# A minibinder interface on a Burkholderiales HNH nuclease domain-containing protein

The surface that this minibinder covers on its target, an HNH nuclease domain-containing protein from Burkholderiales, runs from a largely nonpolar N-terminal helix, across a central helix and its adjoining loops, to a helix bearing acidic residues. The binder lays two helices and an N-terminal loop against it.

Target sequence: MPIVQHLIDAAKGKHPISAARSGHWPAVREQHLKLQPVCAVCGGKTKLQVHHIRPFHLHPDLELDPNNLITLCESGEGGVSCHLHFGHLGNFRSFNVDVVADSVEWRNKIQHRPQP

Starting binder sequence: QRRSLAQKYRDQRRYLLFARILGRELLRRFPGNPRIQALAREVEGDLGNVLDLMERAGIPELPIDMPALYDAGMEAVR

The predicted pose of the binder on its target:
């Protein structure tokens, strides 16, 4: 979400318009968790979110597309949310188009950490 | 070519610094506007989150030409 454009629009007195969410989302979310039941980055099993790779407000046509979904946790290693860190790059109004590749890369680093 | 995670965070920082410049100028021009107040607070929170995550992840900040960024911000709200 381009916060700069929201600031400019607010200065002009404009209000945003958003599309309605589908009632099918809960079923699609549940199906995705059956297929990917762990965080793509850390492998954790708790506080899992089904993250839209491309966000609803820019791509409402992709809301239910299973290829636009990735499981990310809210509590990764060291207390950092993988959802915020990899899905949104530290800013919930932004998104990471490369989240799948970044998650795989980081997961590989975790699995191959040197042992003491 | 896929940008590194570090470069993505640096781009986020640059963008949010630009948004901060805009938000602060718009608050100066429209100090009682509740939508601008809320958006400016969101910018500050988001920038804080990005900077905290960069620090925790060991991603060094790179220099930004702040005068050029400021000039671009003033032009955007002219």
């Amino acid at each position: 979400m381009p916060i700069v454009q929201h600031l400019i629009d607010a200065a002009k007195g404009k209000h945003p318009i958003s599309a309605a969410r589908s009632g099918h989302w809960p079923a699609v979310r549940e199906q995705h968790l059956k297929l990917q039941p762990v965080c793509a980055v850390c492998g954790g099993k708790t506080k899992l979110q089904v993250h839209h790779i491309r966000p609803f407000h820019l791509h409402p046509d992709l809301e239910l597309d299973p290829n636009n979904l990735i499981t990310l946790c809210e509590s990764g290693e060291g207390g950092v949310s993988c959802h915020l860190h990899f899905g949104h790059l530290g800013n919930f109004r932004s998104f990471n188009v490369d989240v799948v590749a970044d998650s795989v890369e980081w997961r590989n680093k975790i699995q191959h950490r040197p042992q003491p | 070519q896929r940008r590194s995670l570090a470069q993505k965070y640096r781009d986020q920082r640059r963008y949010l610094l630009f948004a901060r410049i805009l938000g602060r100028e718009l608050l100066r021009r429209f100090p009682g506007n509740p939508r601008i107040q809320a958006l400016a607070r969101e910018v500050e929170g988001d920038l804080g989150n990005v900077l905290d995550l960069m620090e925790r992840a060991g991603i060094p900040e790179l220099p930004i030409d702040m005068p050029a960024l400021y000039d671009a911000g003033m032009e955007a709200v002219r």

The structures and outcomes described here are predictions, with no measurements behind them. Each candidate makes one change to the template, the best design so far, and is compared with it.

## The target's N-terminal helix

F30Y adds a hydroxyl to a binder loop residue that only grazes target A11. The predicted effect is neutral, and the template stands. Tyrosine is equally peripheral, which probably explains the indifference, although binder L5 gains a contact with target W106.

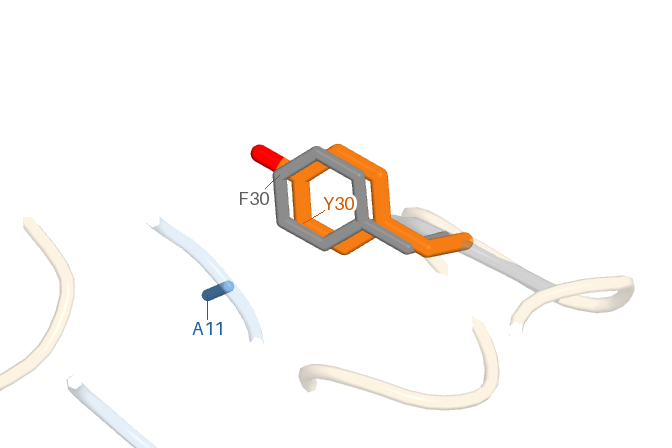
F30Y beside target A11, with the old side chain in gray, the new one in orange and the target in blue. Each close-up shows one of several predicted models, with close polar atoms joined by dashes; the discussion ignores those that don't recur across predictions.

In binder helix 1, L22K puts a charge in place of a leucine lightly touching target V4 and L7. Affinity is expected to stay about the same, so leucine remains. The lysine skims target V4 and I8, perhaps staying exposed enough to keep its charge solvated.

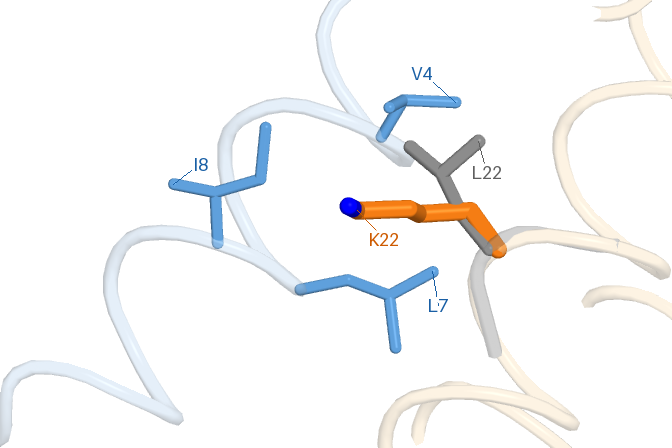
L22K with target V4, L7 and I8.

## The acidic patch and central loops

K8Y replaces a helix 1 lysine that lies against target L89, N96 and D98 and forms salt bridges with D98 and D102. The change is computed to be strongly unfavorable and is dropped. The binder can no longer be placed reliably, so new contacts cannot be read. Loss of charge pairing with the aspartates is a likely cause.

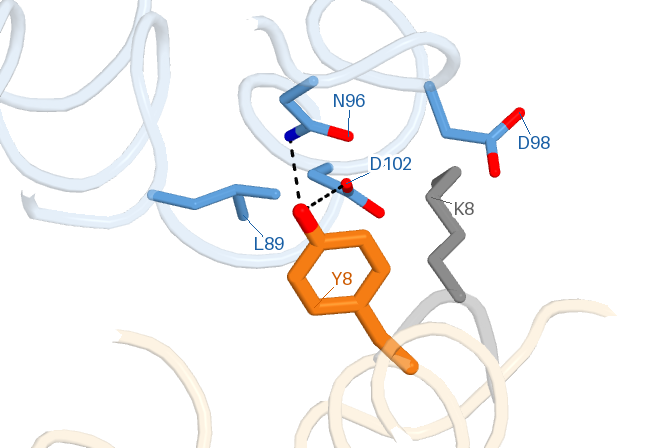
K8Y with target L89, N96, D98 and D102.

On binder helix 2, R56Y exchanges an arginine resting on target V80 for tyrosine. This is expected to enhance affinity greatly, and the candidate becomes the template. Tyrosine also rests on V80, while binder E42 and N49 gain contacts with target I3 and L84, respectively. An aromatic ring may suit this site better than a flexible cation, though the local contacts hardly explain so large a gain.

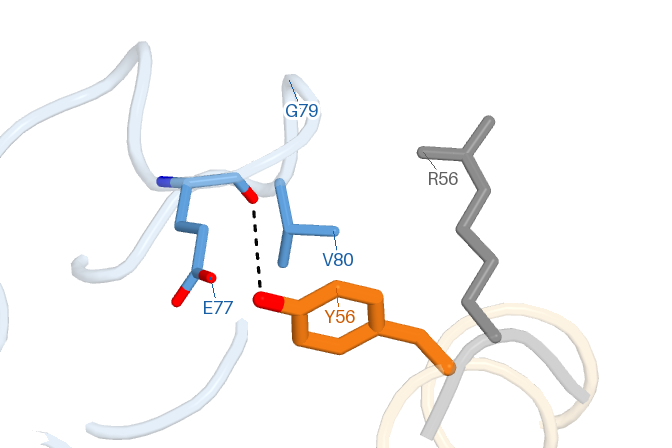
R56Y with target E77, G79 and V80.

D46S shortens and neutralizes a helix 2 residue that contacts target N91. The predicted effect is positive, and serine is carried forward. It keeps the N91 contact, while binder L39 loses touch with target I3. The contacts offer no clear explanation, but a small hydroxyl group may cost less to desolvate than a carboxylate.

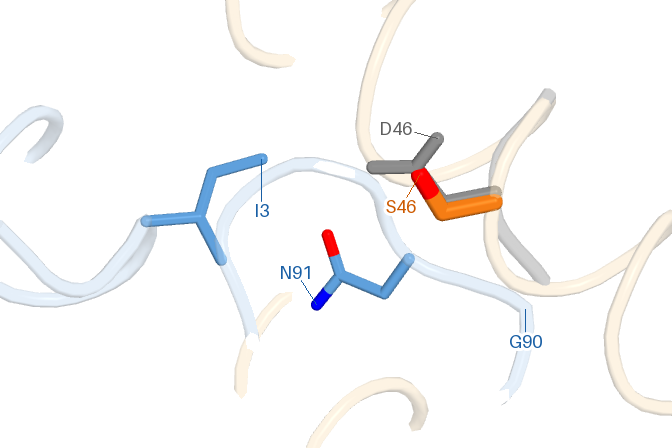
D46S with target I3, G90 and N91.

Q12M alters a helix 1 glutamine that leans on target L89 and hydrogen bonds to S94 and the backbone of H88 and L89. The computed result is essentially unchanged, and glutamine stays. Methionine lies against target L89 and N91, and binder N49 gains a hydrogen bond to the target G90 backbone. These additions may offset the lost bonds.

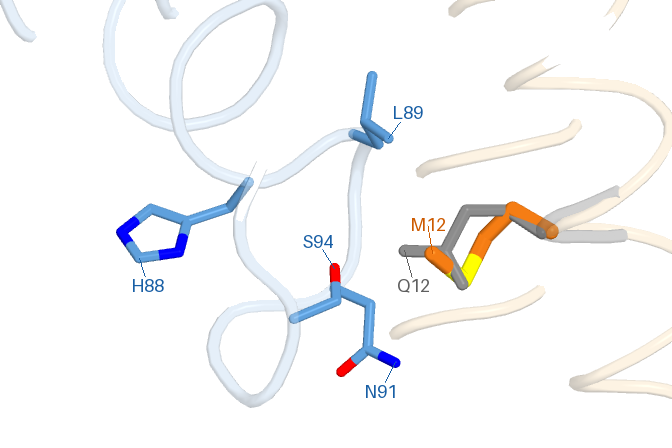
Q12M with target H88, L89, N91 and S94.

## The nonpolar and acidic flanks

L26A trims a helix 1 leucine seated on target L7 and A11. A large reduction in affinity is expected, and the template is retained. Alanine reaches only A11. Binder L22 now meets target L7, and binder A76 and V77 meet target I8, but these contacts apparently cannot replace a longer side chain at position 26.

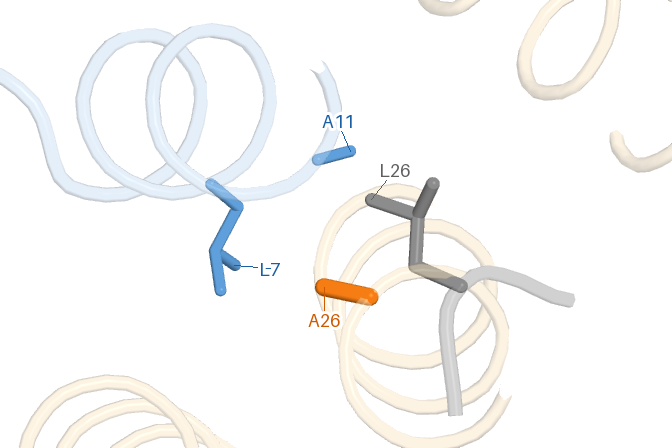
L26A with target L7 and A11.

In the binder's N-terminal loop, R2E reverses the charge of a residue that touches target D98 and A101 and forms salt bridges with D102 and E105. The predicted effect is negative, so arginine is kept. Glutamate merely brushes D98, and binder L5 and K8 lose their packing against target F86 and D98, respectively. Repulsion from the acidic patch probably loosens this end of the binder.

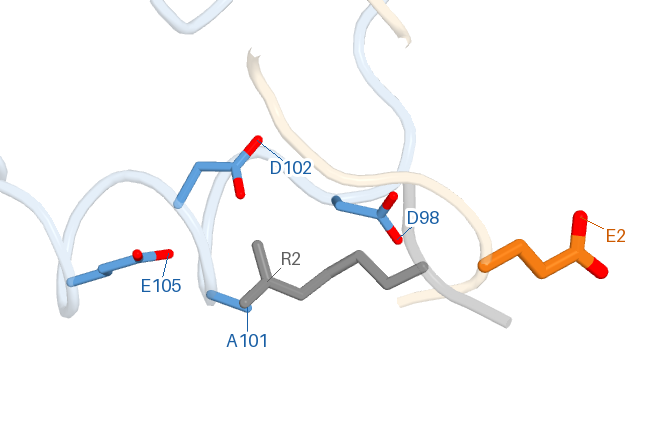
R2E with target D98, A101, D102 and E105.

K8N substitutes a short amide for the helix 1 lysine, which in this template contacts target L89, hydrogen bonds to N96 and pairs with D98 and D102. The change is expected to reduce affinity sharply and is discarded. As with tyrosine, no dependable binding arrangement emerges. Similar results from such different neutral residues suggest that lysine's charge and reach matter.

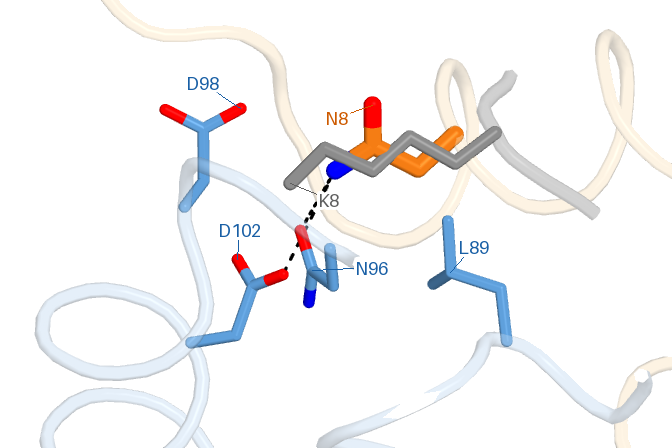
K8N with target L89, N96, D98 and D102.

## Around the target's central helix

L53F introduces a ring where a helix 2 leucine contacts target H85. It is computed to be favorable and joins the template. Phenylalanine meets target H85, F86 and W106, plausibly filling this aromatic cluster more completely. Among other shifts that may contribute, binder Y56 leaves target V80 and hydrogen bonds to target E77.

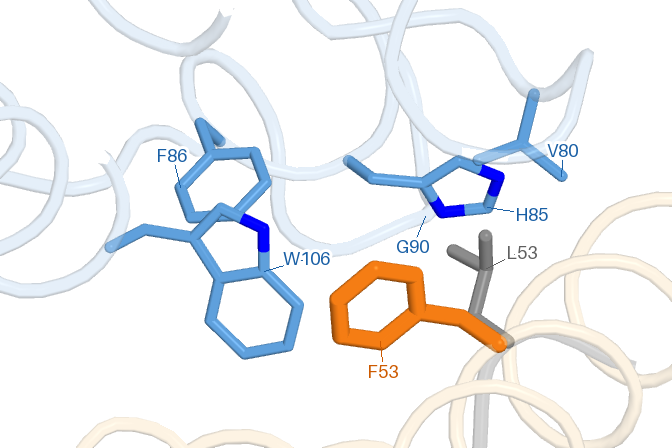
L53F with target V80, H85, F86, G90 and W106.

Y56W enlarges that helix 2 tyrosine, which touches and hydrogen bonds to target E77 and G78, the latter through its backbone. No appreciable change in affinity is predicted, and tyrosine stays. Tryptophan instead lies against target V80, I110, R113 and P116, with backbone-mediated hydrogen bonds to R113 and P114. The two rings seem to find comparably useful contacts on different surfaces.

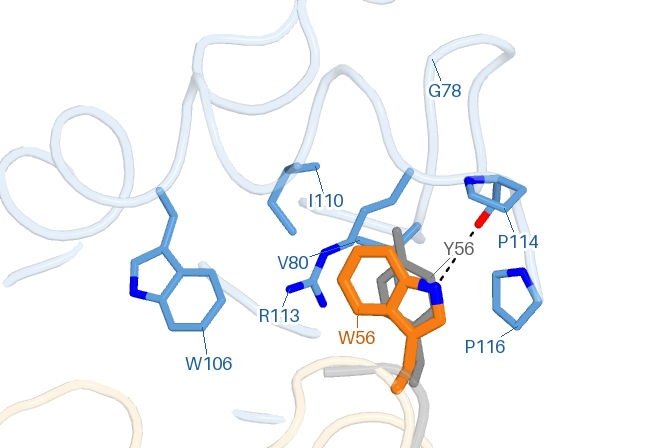
Y56W with target G78, V80, I110, R113, P114 and P116.

## Binder helix 1 and the preceding loop

L26Q places a polar side chain where binder leucine meets target L7 and A11. The change is computed to be neutral and is not adopted. Glutamine hydrogen bonds to the target L7 backbone, and binder F30 settles onto target A11. Taken with the alanine candidate, this suggests that reaching L7 matters more than being strictly hydrophobic.

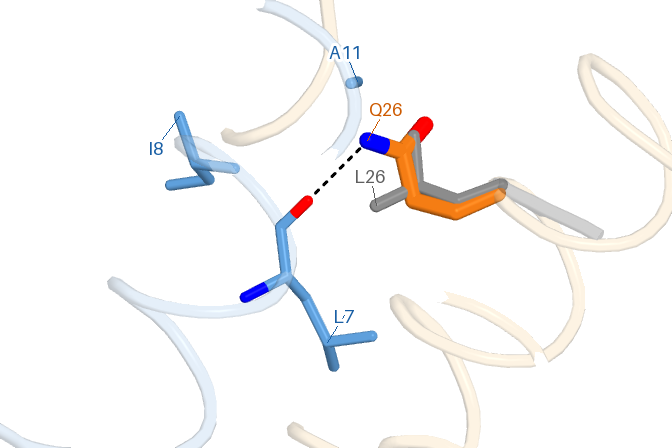
L26Q with target L7, I8 and A11.

A19R installs a long cation in place of a helix 1 alanine that scarcely contacts target I3, V4 and L7. Predicted affinity holds level, leaving the template as it is. The arginine approaches the like charge of target R93, and binder Q12 shifts its packing from target L89 to N91. Side-chain flexibility may soften the repulsion.

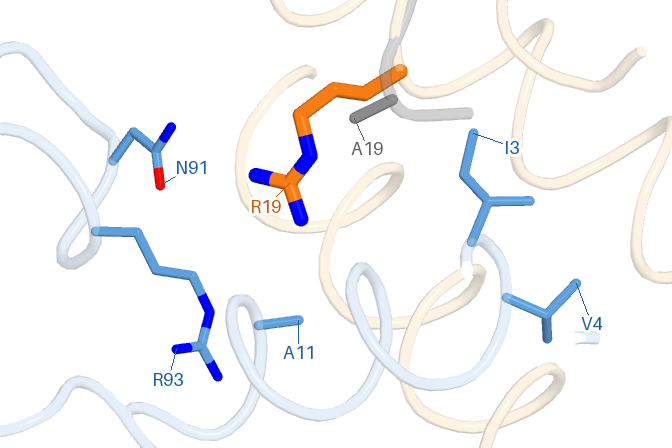
A19R with target I3, V4, N91 and R93.

R3L removes a charge from the binder's N-terminal loop, at a residue in marginal contact with target D98. The predicted effect is negligible, and arginine remains. Leucine finds no lasting partner, while contacts elsewhere are both gained and lost. Unlike its neighbor R2, this position appears to contribute little.

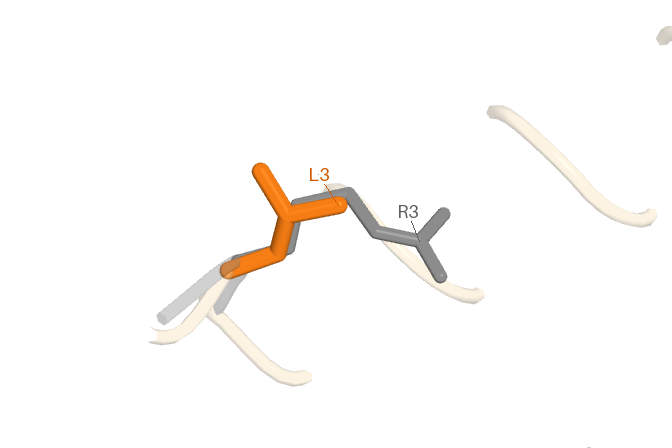
R3L, with no target residue close enough to be drawn.

L5E brings a carboxylate to a helix 1 site nestled against target F86, D102 and W106. This candidate is computed to be unfavorable and is set aside. Glutamate touches and hydrogen bonds to W106 but gives up F86 and D102, and binder Y9 loses its packing on target H85 and its bond to the G90 backbone. A negative charge is probably costly between aromatic rings and an aspartate.

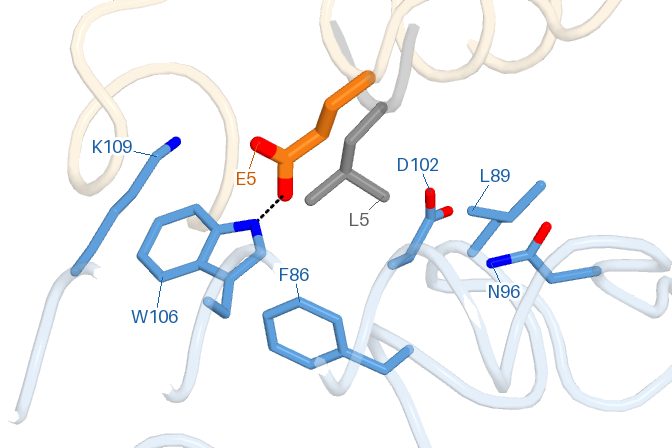
L5E with target residues including F86, D102 and W106.

## The middle of binder helix 2

N49Q lengthens a binder amide that contacts target L84 and G90 and hydrogen bonds to the G90 backbone. Affinity is expected to be much the same, and asparagine is retained. Glutamine keeps only the L84 contact, while binder F53 and Y56 both meet target V80, possibly compensating for the lost bond.

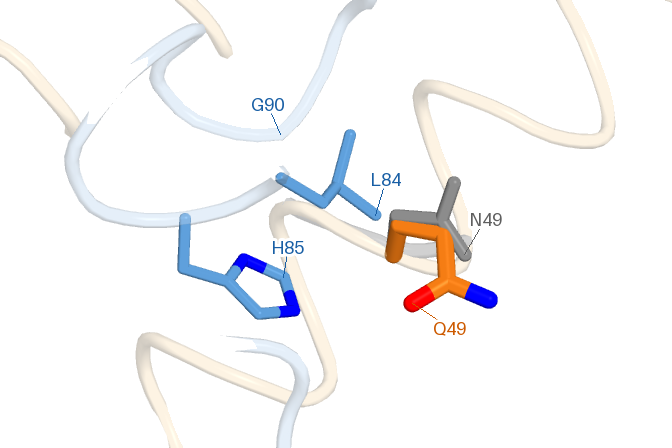
N49Q with target L84, H85 and G90.

## The interface as a whole

The best design combines R56Y, D46S and L53F. It is computed to be far more favorable than the starting design, and its interface is modelled with confidence.

Final binder sequence: QRRSLAQKYRDQRRYLLFARILGRELLRRFPGNPRIQALAREVEGSLGNVLDFMEYAGIPELPIDMPALYDAGMEAVR

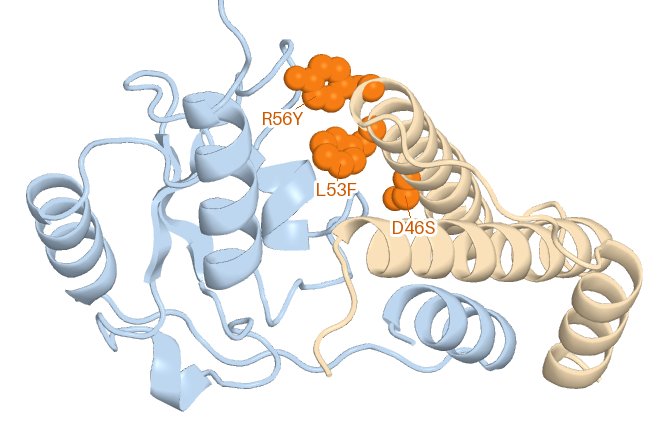
The final complex, with the target in pale blue, the binder in pale orange and side chains that differ from the start as orange spheres.

The predictions favor long, positive side chains at binder positions 2 and 8, facing the acidic patch of target D98, D102 and E105. They also favor leucine at binder position 5 and phenylalanine at 53 against target F86 and W106. Binder position 56 does well with tyrosine or tryptophan, position 46 with a small, neutral serine, and position 26 with leucine or glutamine, both long enough to reach target L7. Binder Y9 and Y15 add packing and hydrogen bonds to the target backbone, but no candidate tests their importance.

Binder positions 3, 12, 19, 22, 30 and 49 tolerate the single alternative tried at each. The changes to avoid, according to the predictions, are an acidic residue at position 2 or 5, a neutral replacement for the lysine at 8, and truncation to alanine at 26.